Replacements in a nanobody designed against YbeD

The target was the proposed lipoate regulatory protein YbeD from Sandaracinus amylolyticus.

Target sequence: MIRAGARYDHLMSNARPTLTYPLEWEYRVIGADEADLRSAIVTVMGSRAHSVAEPRRSREGRWISLHVVLIVHTEQERDDLHRELVAHPAVRLVM

Starting nanobody, numbered sequentially rather than by an antibody scheme: QVQLVESGGGLVQAEGSLRLSCLVSGDIDDIFRMGWYRQAPGKQREFVARIGALGVTNYADSVRGRFTISKDNSKKTLYLQMGSLQPEDTAVYYCRLESWDDYWGQGTQVTVSS

Folding the sequences together gives this model.
Amino acid sequence: MIRAGARYDHLMSNARPTLTYPLEWEYRVIGADEADLRSAIVTVMGSRAHSVAEPRRSREGRWISLHVVLIVHTEQERDDLHRELVAHPAVRLVM
Amino acid sequence: QVQLVESGGGLVQAEGSLRLSCLVSGDIDDIFRMGWYRQAPGKQREFVARIGALGVTNYADSVRGRFTISKDNSKKTLYLQMGSLQPEDTAVYYCRLESWDDYWGQGTQVTVSS
């Protein structure tokens, strides 16, 4: 079973770390279909430069993850991208 | 069965240095991210540093410039090099590993005396 990272982070802290922006950020985007995930990432990222690593597959083969790296310029941008990825129908989980 | 074992904690004087290690044992098929967190008495556990599968590192502002996270994949070990230690760095330090599941170590005590 894939665990939601947000659930665990909620249990750990009510306070978020203070980070200095701009910074490089890595998302792990998980879903059932690689082509759909890639389309979701393109849609959410828009004109933002980003890179996507080779897909990784769960041991049972049911889930695929894609690692996305980009420079985010503010905490709000980082949070907005996370929210948009989570909201996309192709995306099961974002970490 | 995955286990994370921290080591390298101890008592150190202010301005001193320590290097923490976290040994990963067991069979893990996909590691996304590893990191260090700390918890001082009476406080919530807080993020210290993380390193992603693609080498992306992030640091809490309170430790940026003083601490360096790194990993050695051949030894299955995560490191935290801590420099310019201050009493406010006193805490139990925990190793975290994020894969398809989420794993935590038991923690190692770091105590910085003034």

All structures and binding outcomes here are computational predictions, and none has been measured.

D30N in the binder was strongly unfavorable for predicted binding. D30, in CDR1, had formed salt bridges with target R28 and R56, and the variant could not be placed reliably. Asparagine is about the same size but neutral, so the charge was probably what mattered. The starting design remained the template.

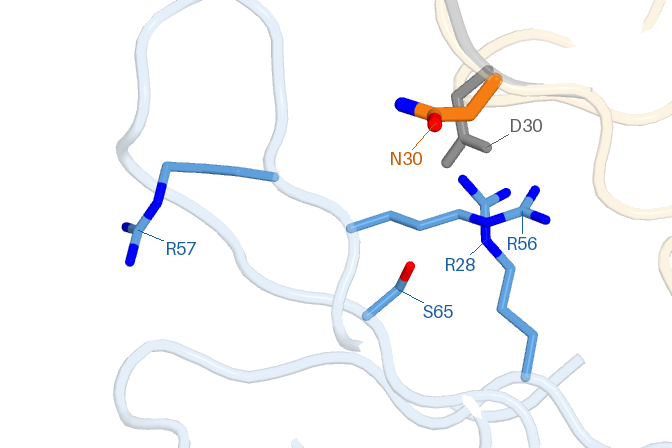
D30N laid onto the earlier pose, with the old side chain gray, the new one orange, and target residues including R28 and R56 blue. These views use one predicted model apiece and draw its polar contacts as dashes; the text counts only contacts that most of the models share.

The predicted verdict on G52R with L54Y, both in CDR2, was greatly reduced binding. G52 had only grazed target E26, while L54 had rested against target E26 and A53. No dependable pose emerged. The larger side chains may have crowded the strand carrying target E26, but neither could be blamed individually.

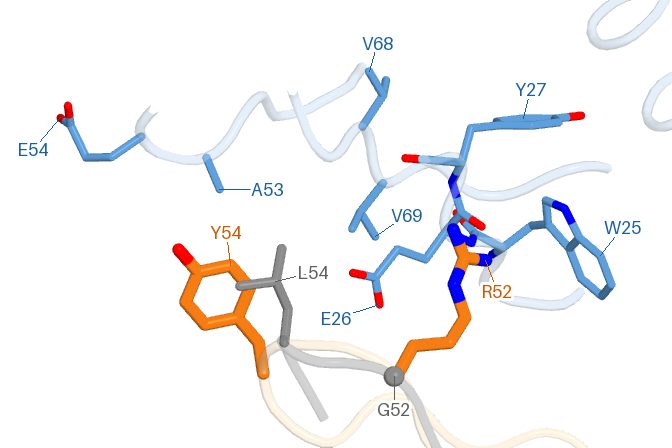
G52R and L54Y laid onto the earlier pose near target W25, E26, A53 and V69.

The variant with D27E in CDR1 and A53L in CDR2 was predicted to bind more favorably and became the template. Binder A53 had hardly reached the target, whereas L53 lay against target H67 and made a backbone hydrogen bond to target E26. E27 lost the salt bridge that D27 had made with target R59, and binder D30 lost its bridge to target R28. Leucine filling spare room seemed the likelier benefit, although the replacements were not separated.

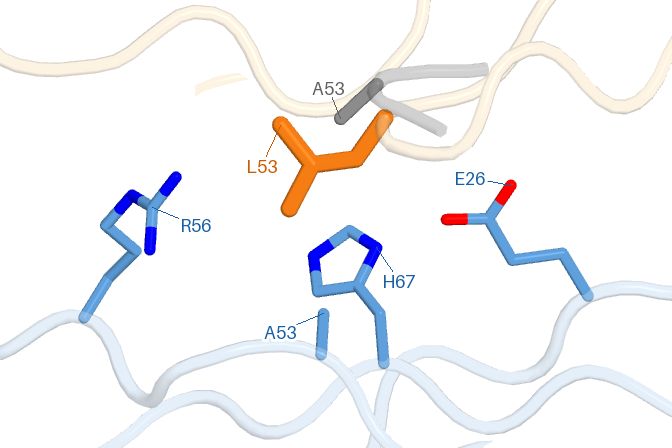
A53L beside target E26, R56 and H67.

When F32Q in CDR1 and L53Y were introduced, predicted binding declined. F32 had covered target R28, R56, S65 and H67, while Q32 kept to R28 and H67, hydrogen bonding to both. Y53 retained the leucine's contacts and added a hydrogen bond to target R56. The new polar contacts may not have repaid the loss of the phenyl ring, though either replacement could have been responsible.

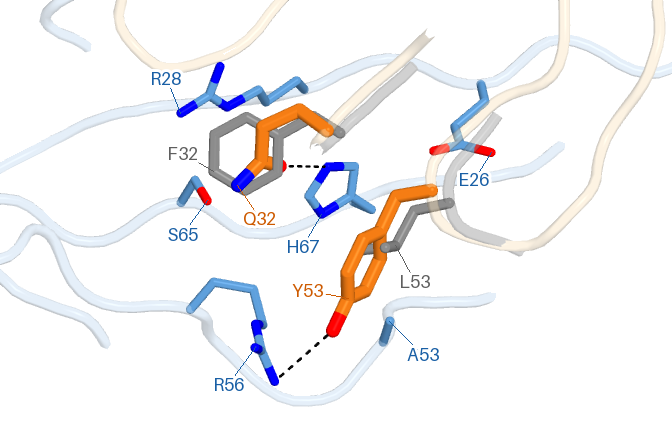
F32Q and L53Y among target E26, R28, R56, S65 and H67.

R96V, in CDR3, was predicted to be very unfavorable. R96 had only brushed target Y8, yet the variant had no trustworthy pose. So little contact did not explain the loss, and the arginine may instead have supported the binder's own loop structure.

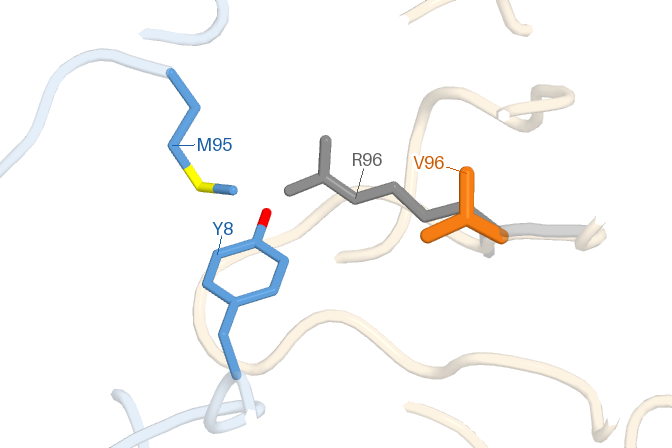
R96V laid onto the earlier pose near target Y8 and M95.

The computed verdict on G52F was improved binding, and it was carried forward. Where glycine had scarcely met target E26, phenylalanine lay against both W25 and E26, plausibly burying surface that had been left uncovered. Binder D30 also regained its salt bridge to target R28, and binder F32 traded target R56 and S65 for E26 and Y27.

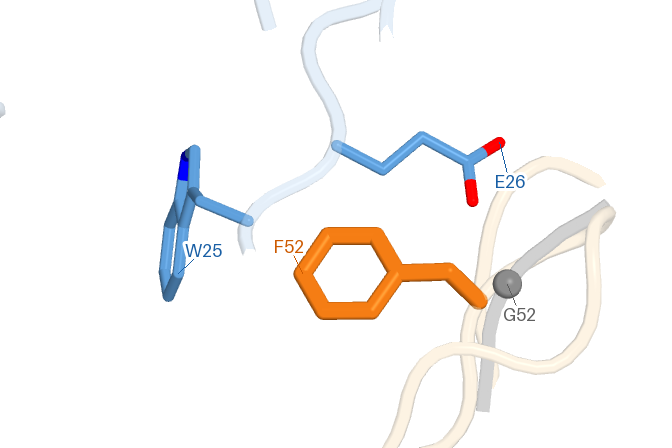
G52F beside target W25 and E26.

The variant combining D30G with G55A and Y59E in CDR2 was predicted to bind far less favorably than the template. G55 and Y59 had been marginal, just reaching target E26 and L19 respectively, but D30 had held target R28 and R56. No reliable pose was found. Given D30N, the missing carboxylate was the main suspect, without clearing the other replacements.

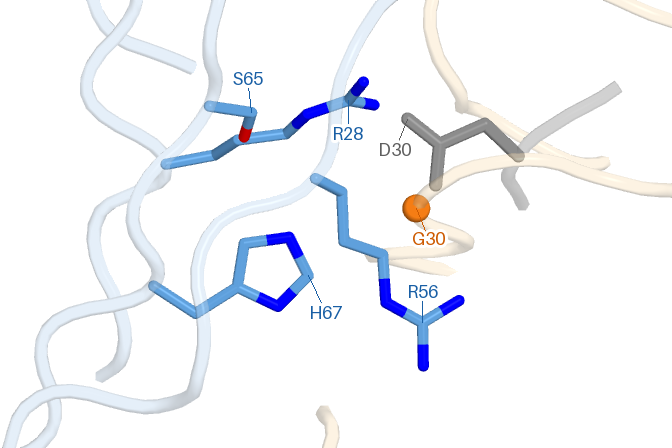
D30G with target R28, R56, S65 and H67.

With D102Y in CDR3, predicted binding held roughly steady, and the template was kept. D102 had made only glancing contact with target Y8, while the tyrosine leaned on target R3 and hydrogen bonded to it. That contact near the target's N-terminus apparently added little.

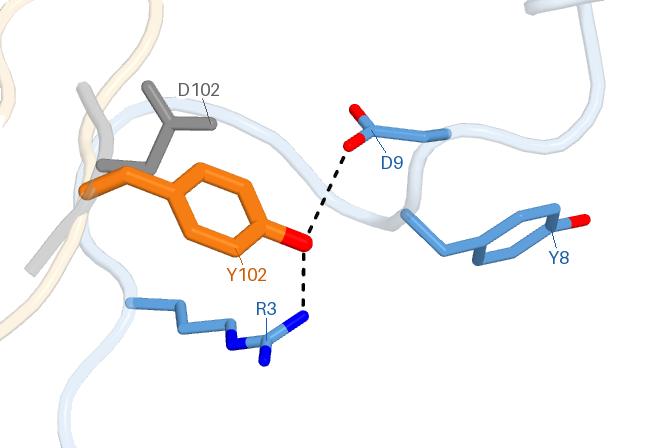
D102Y near target R3, Y8 and D9.

D30P was highly unfavorable in the prediction. Besides its salt bridges to target R28 and R56, D30 had made a backbone hydrogen bond to R28, and the proline variant could not be positioned with confidence. Proline has no charge or backbone NH and restricts the loop, but the lost charge was what it shared with asparagine and glycine here.

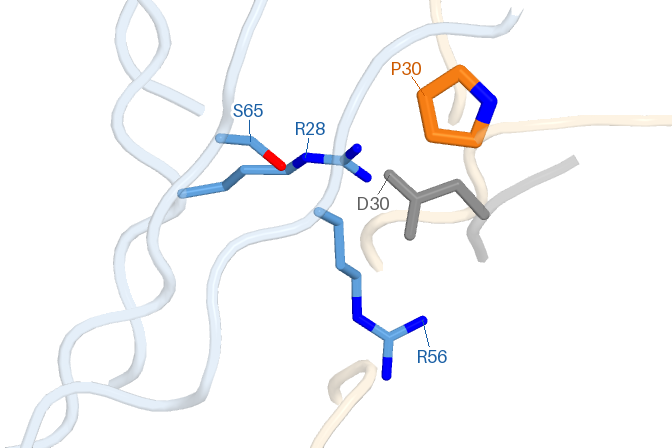
D30P near target R28, R56 and S65.

The modelled verdict on E27D with D102Y was sharply reduced binding. In this template E27 had formed a salt bridge with target R59. The binder shifted, neither D27 nor Y102 kept a stable contact, and binder W100 left target S58. Since D102Y alone had been neutral, the shorter acid or the pairing might have been at fault, but the contacts did not explain the shift.

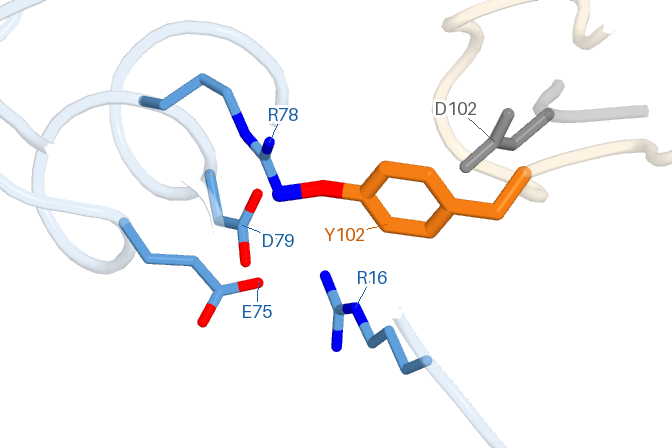
D102Y, with the old binder laid onto the new pose, near target R16, E75, R78 and D79.

The L54A variant was computed to bind much less favorably than the template. L54 had touched target E26, A53 and V69, and alanine kept only the backbone hydrogen bond to E26. A methyl group was probably too small to cover this patch.

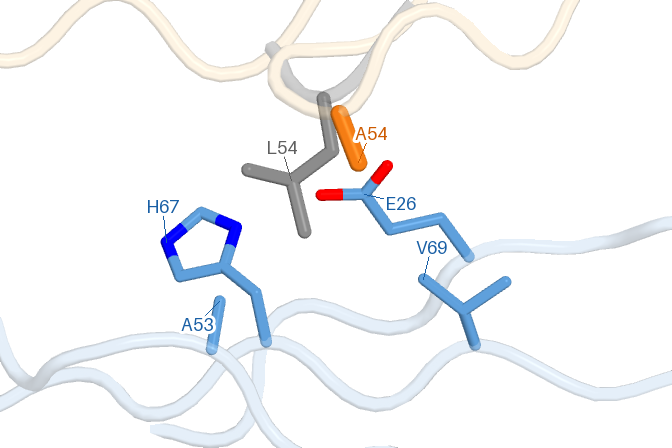
L54A facing target E26, A53 and V69.

When L54V was introduced, predicted binding also fell steeply. Valine kept the backbone hydrogen bond and side-chain contact with target E26 but lost target A53 and V69, and binder W100 came away from target S58. The shorter hydrophobic side chain seemed to give up reach without offering anything in exchange.

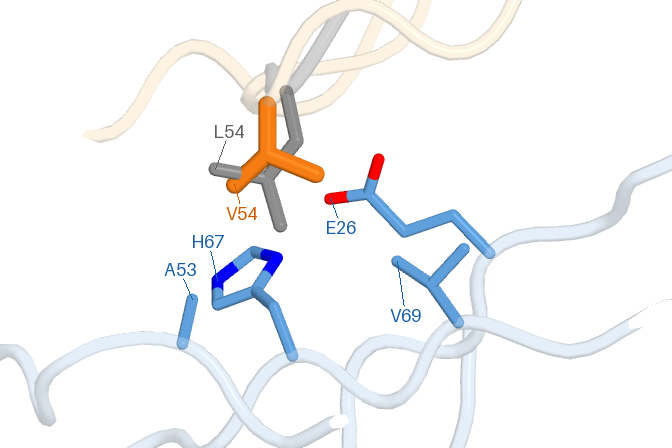
L54V facing target E26, A53 and V69.

F52N with L53H was predicted to be strongly unfavorable. F52 had lain against target W25 and E26, and L53 against target R56 and H67. The variant had no credible pose. Making both positions more polar presumably cost hydrophobic burial, though their shares could not be told apart.

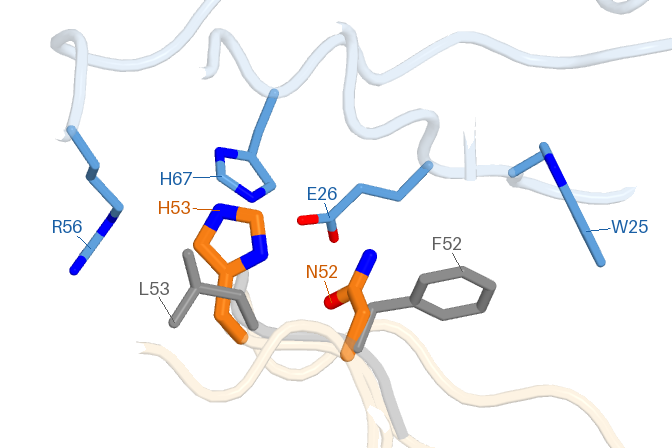
F52N and L53H laid onto the earlier pose near target W25, E26, R56 and H67.

The predicted verdict on D30P with V56L in CDR2 and S99T in CDR3 was much weaker binding. V56 had sat against target E24, E26 and V69, and S99 had skimmed target R28 and M95. No pose could be trusted. D30P had done the same alone, so this said little about its companions.

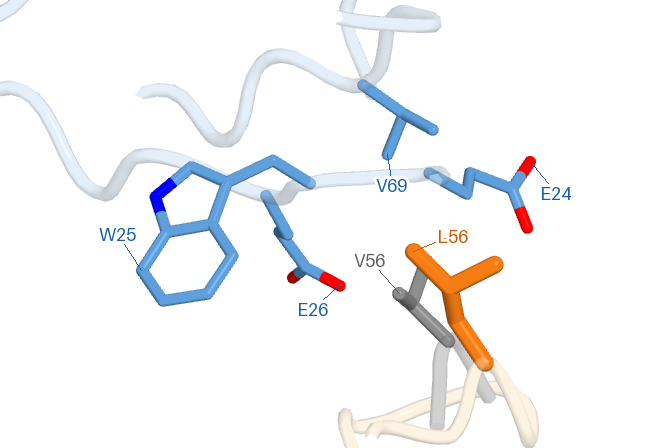
V56L laid onto the earlier pose near target E24, E26 and V69.

The L53Q variant was predicted to bind less favorably than the template. Glutamine kept the leucine's contact with target H67 but lost R56, and neighboring binder L54 slipped off target V69. A compact nonpolar side chain appeared to fit here better than a flexible amide.

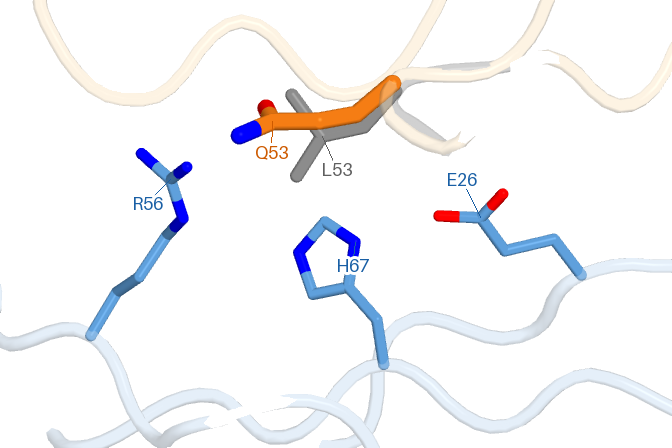
L53Q near target E26, R56 and H67.

When E27D, L54T and the CDR3 replacement W100D were introduced together, predicted binding improved, giving a new template. D27 kept the salt bridge to target R59, so aspartate was not inherently a problem there. T54 lost target A53 but retained V69 and the backbone hydrogen bond to E26, and added a side-chain hydrogen bond to E26. Threonine is close to valine in shape, so its hydroxyl may have compensated for the shorter reach. W100 had contacted target I30, S58 and W63, whereas D100 had no lasting partner. None of the replacements was tested alone, so the gain belonged to the set.

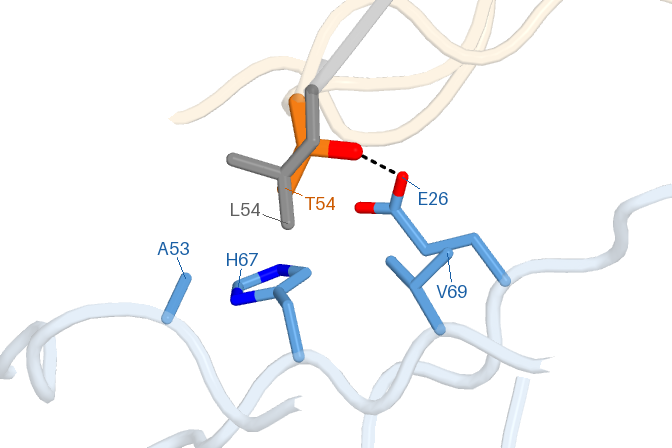
L54T near target E26, A53, H67 and V69.

That variant was the best overall, with a confidently modelled interface and far better predicted binding than the start. Its net replacements were G52F, A53L, L54T and W100D.

Final sequence: QVQLVESGGGLVQAEGSLRLSCLVSGDIDDIFRMGWYRQAPGKQREFVARIFLTGVTNYADSVRGRFTISKDNSKKTLYLQMGSLQPEDTAVYYCRLESDDDYWGQGTQVTVSS

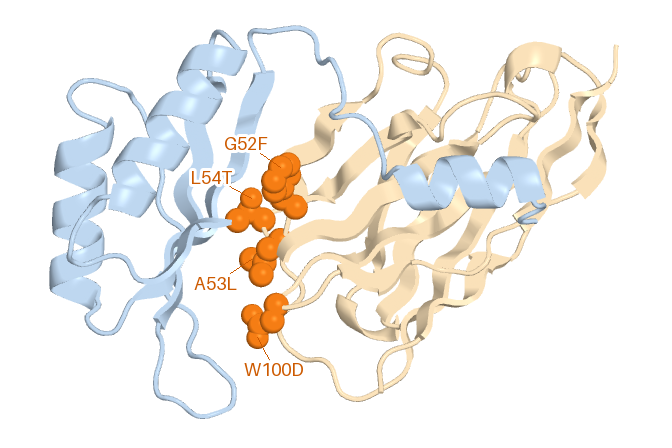
The final complex, with the target pale blue, the binder pale orange, and side chains that differ from the start as orange spheres.

The predictions favored acidic CDR1 residues facing the target's arginines, above all aspartate at binder position 30 for R28 and R56, with aspartate or glutamate at 27 for R59. Binder F32 supplied a ring across target E26 through R28, H67 and M95, although its value was never isolated.

In CDR2, they favored an aromatic at 52 against target W25 and E26, and a nonpolar residue such as leucine at 53 against target R56 and H67. Position 54 did best when it reached target V69 as well as E26, with leucine or, in the final combination, threonine. Binder R50, V56 and N58 covered the target strand around E24 and W25, while framework R45, F47 and D61 met the target loop from N14 to T20, but none was varied alone.

The predictions argued against removing the charge at binder position 30, placing alanine or valine at 54 or glutamine at 53, and swapping R96 for valine despite its slight contact. New hydrogen bonds did not guarantee a predicted gain, and the large contact made by binder W100 was dispensable in the final combination.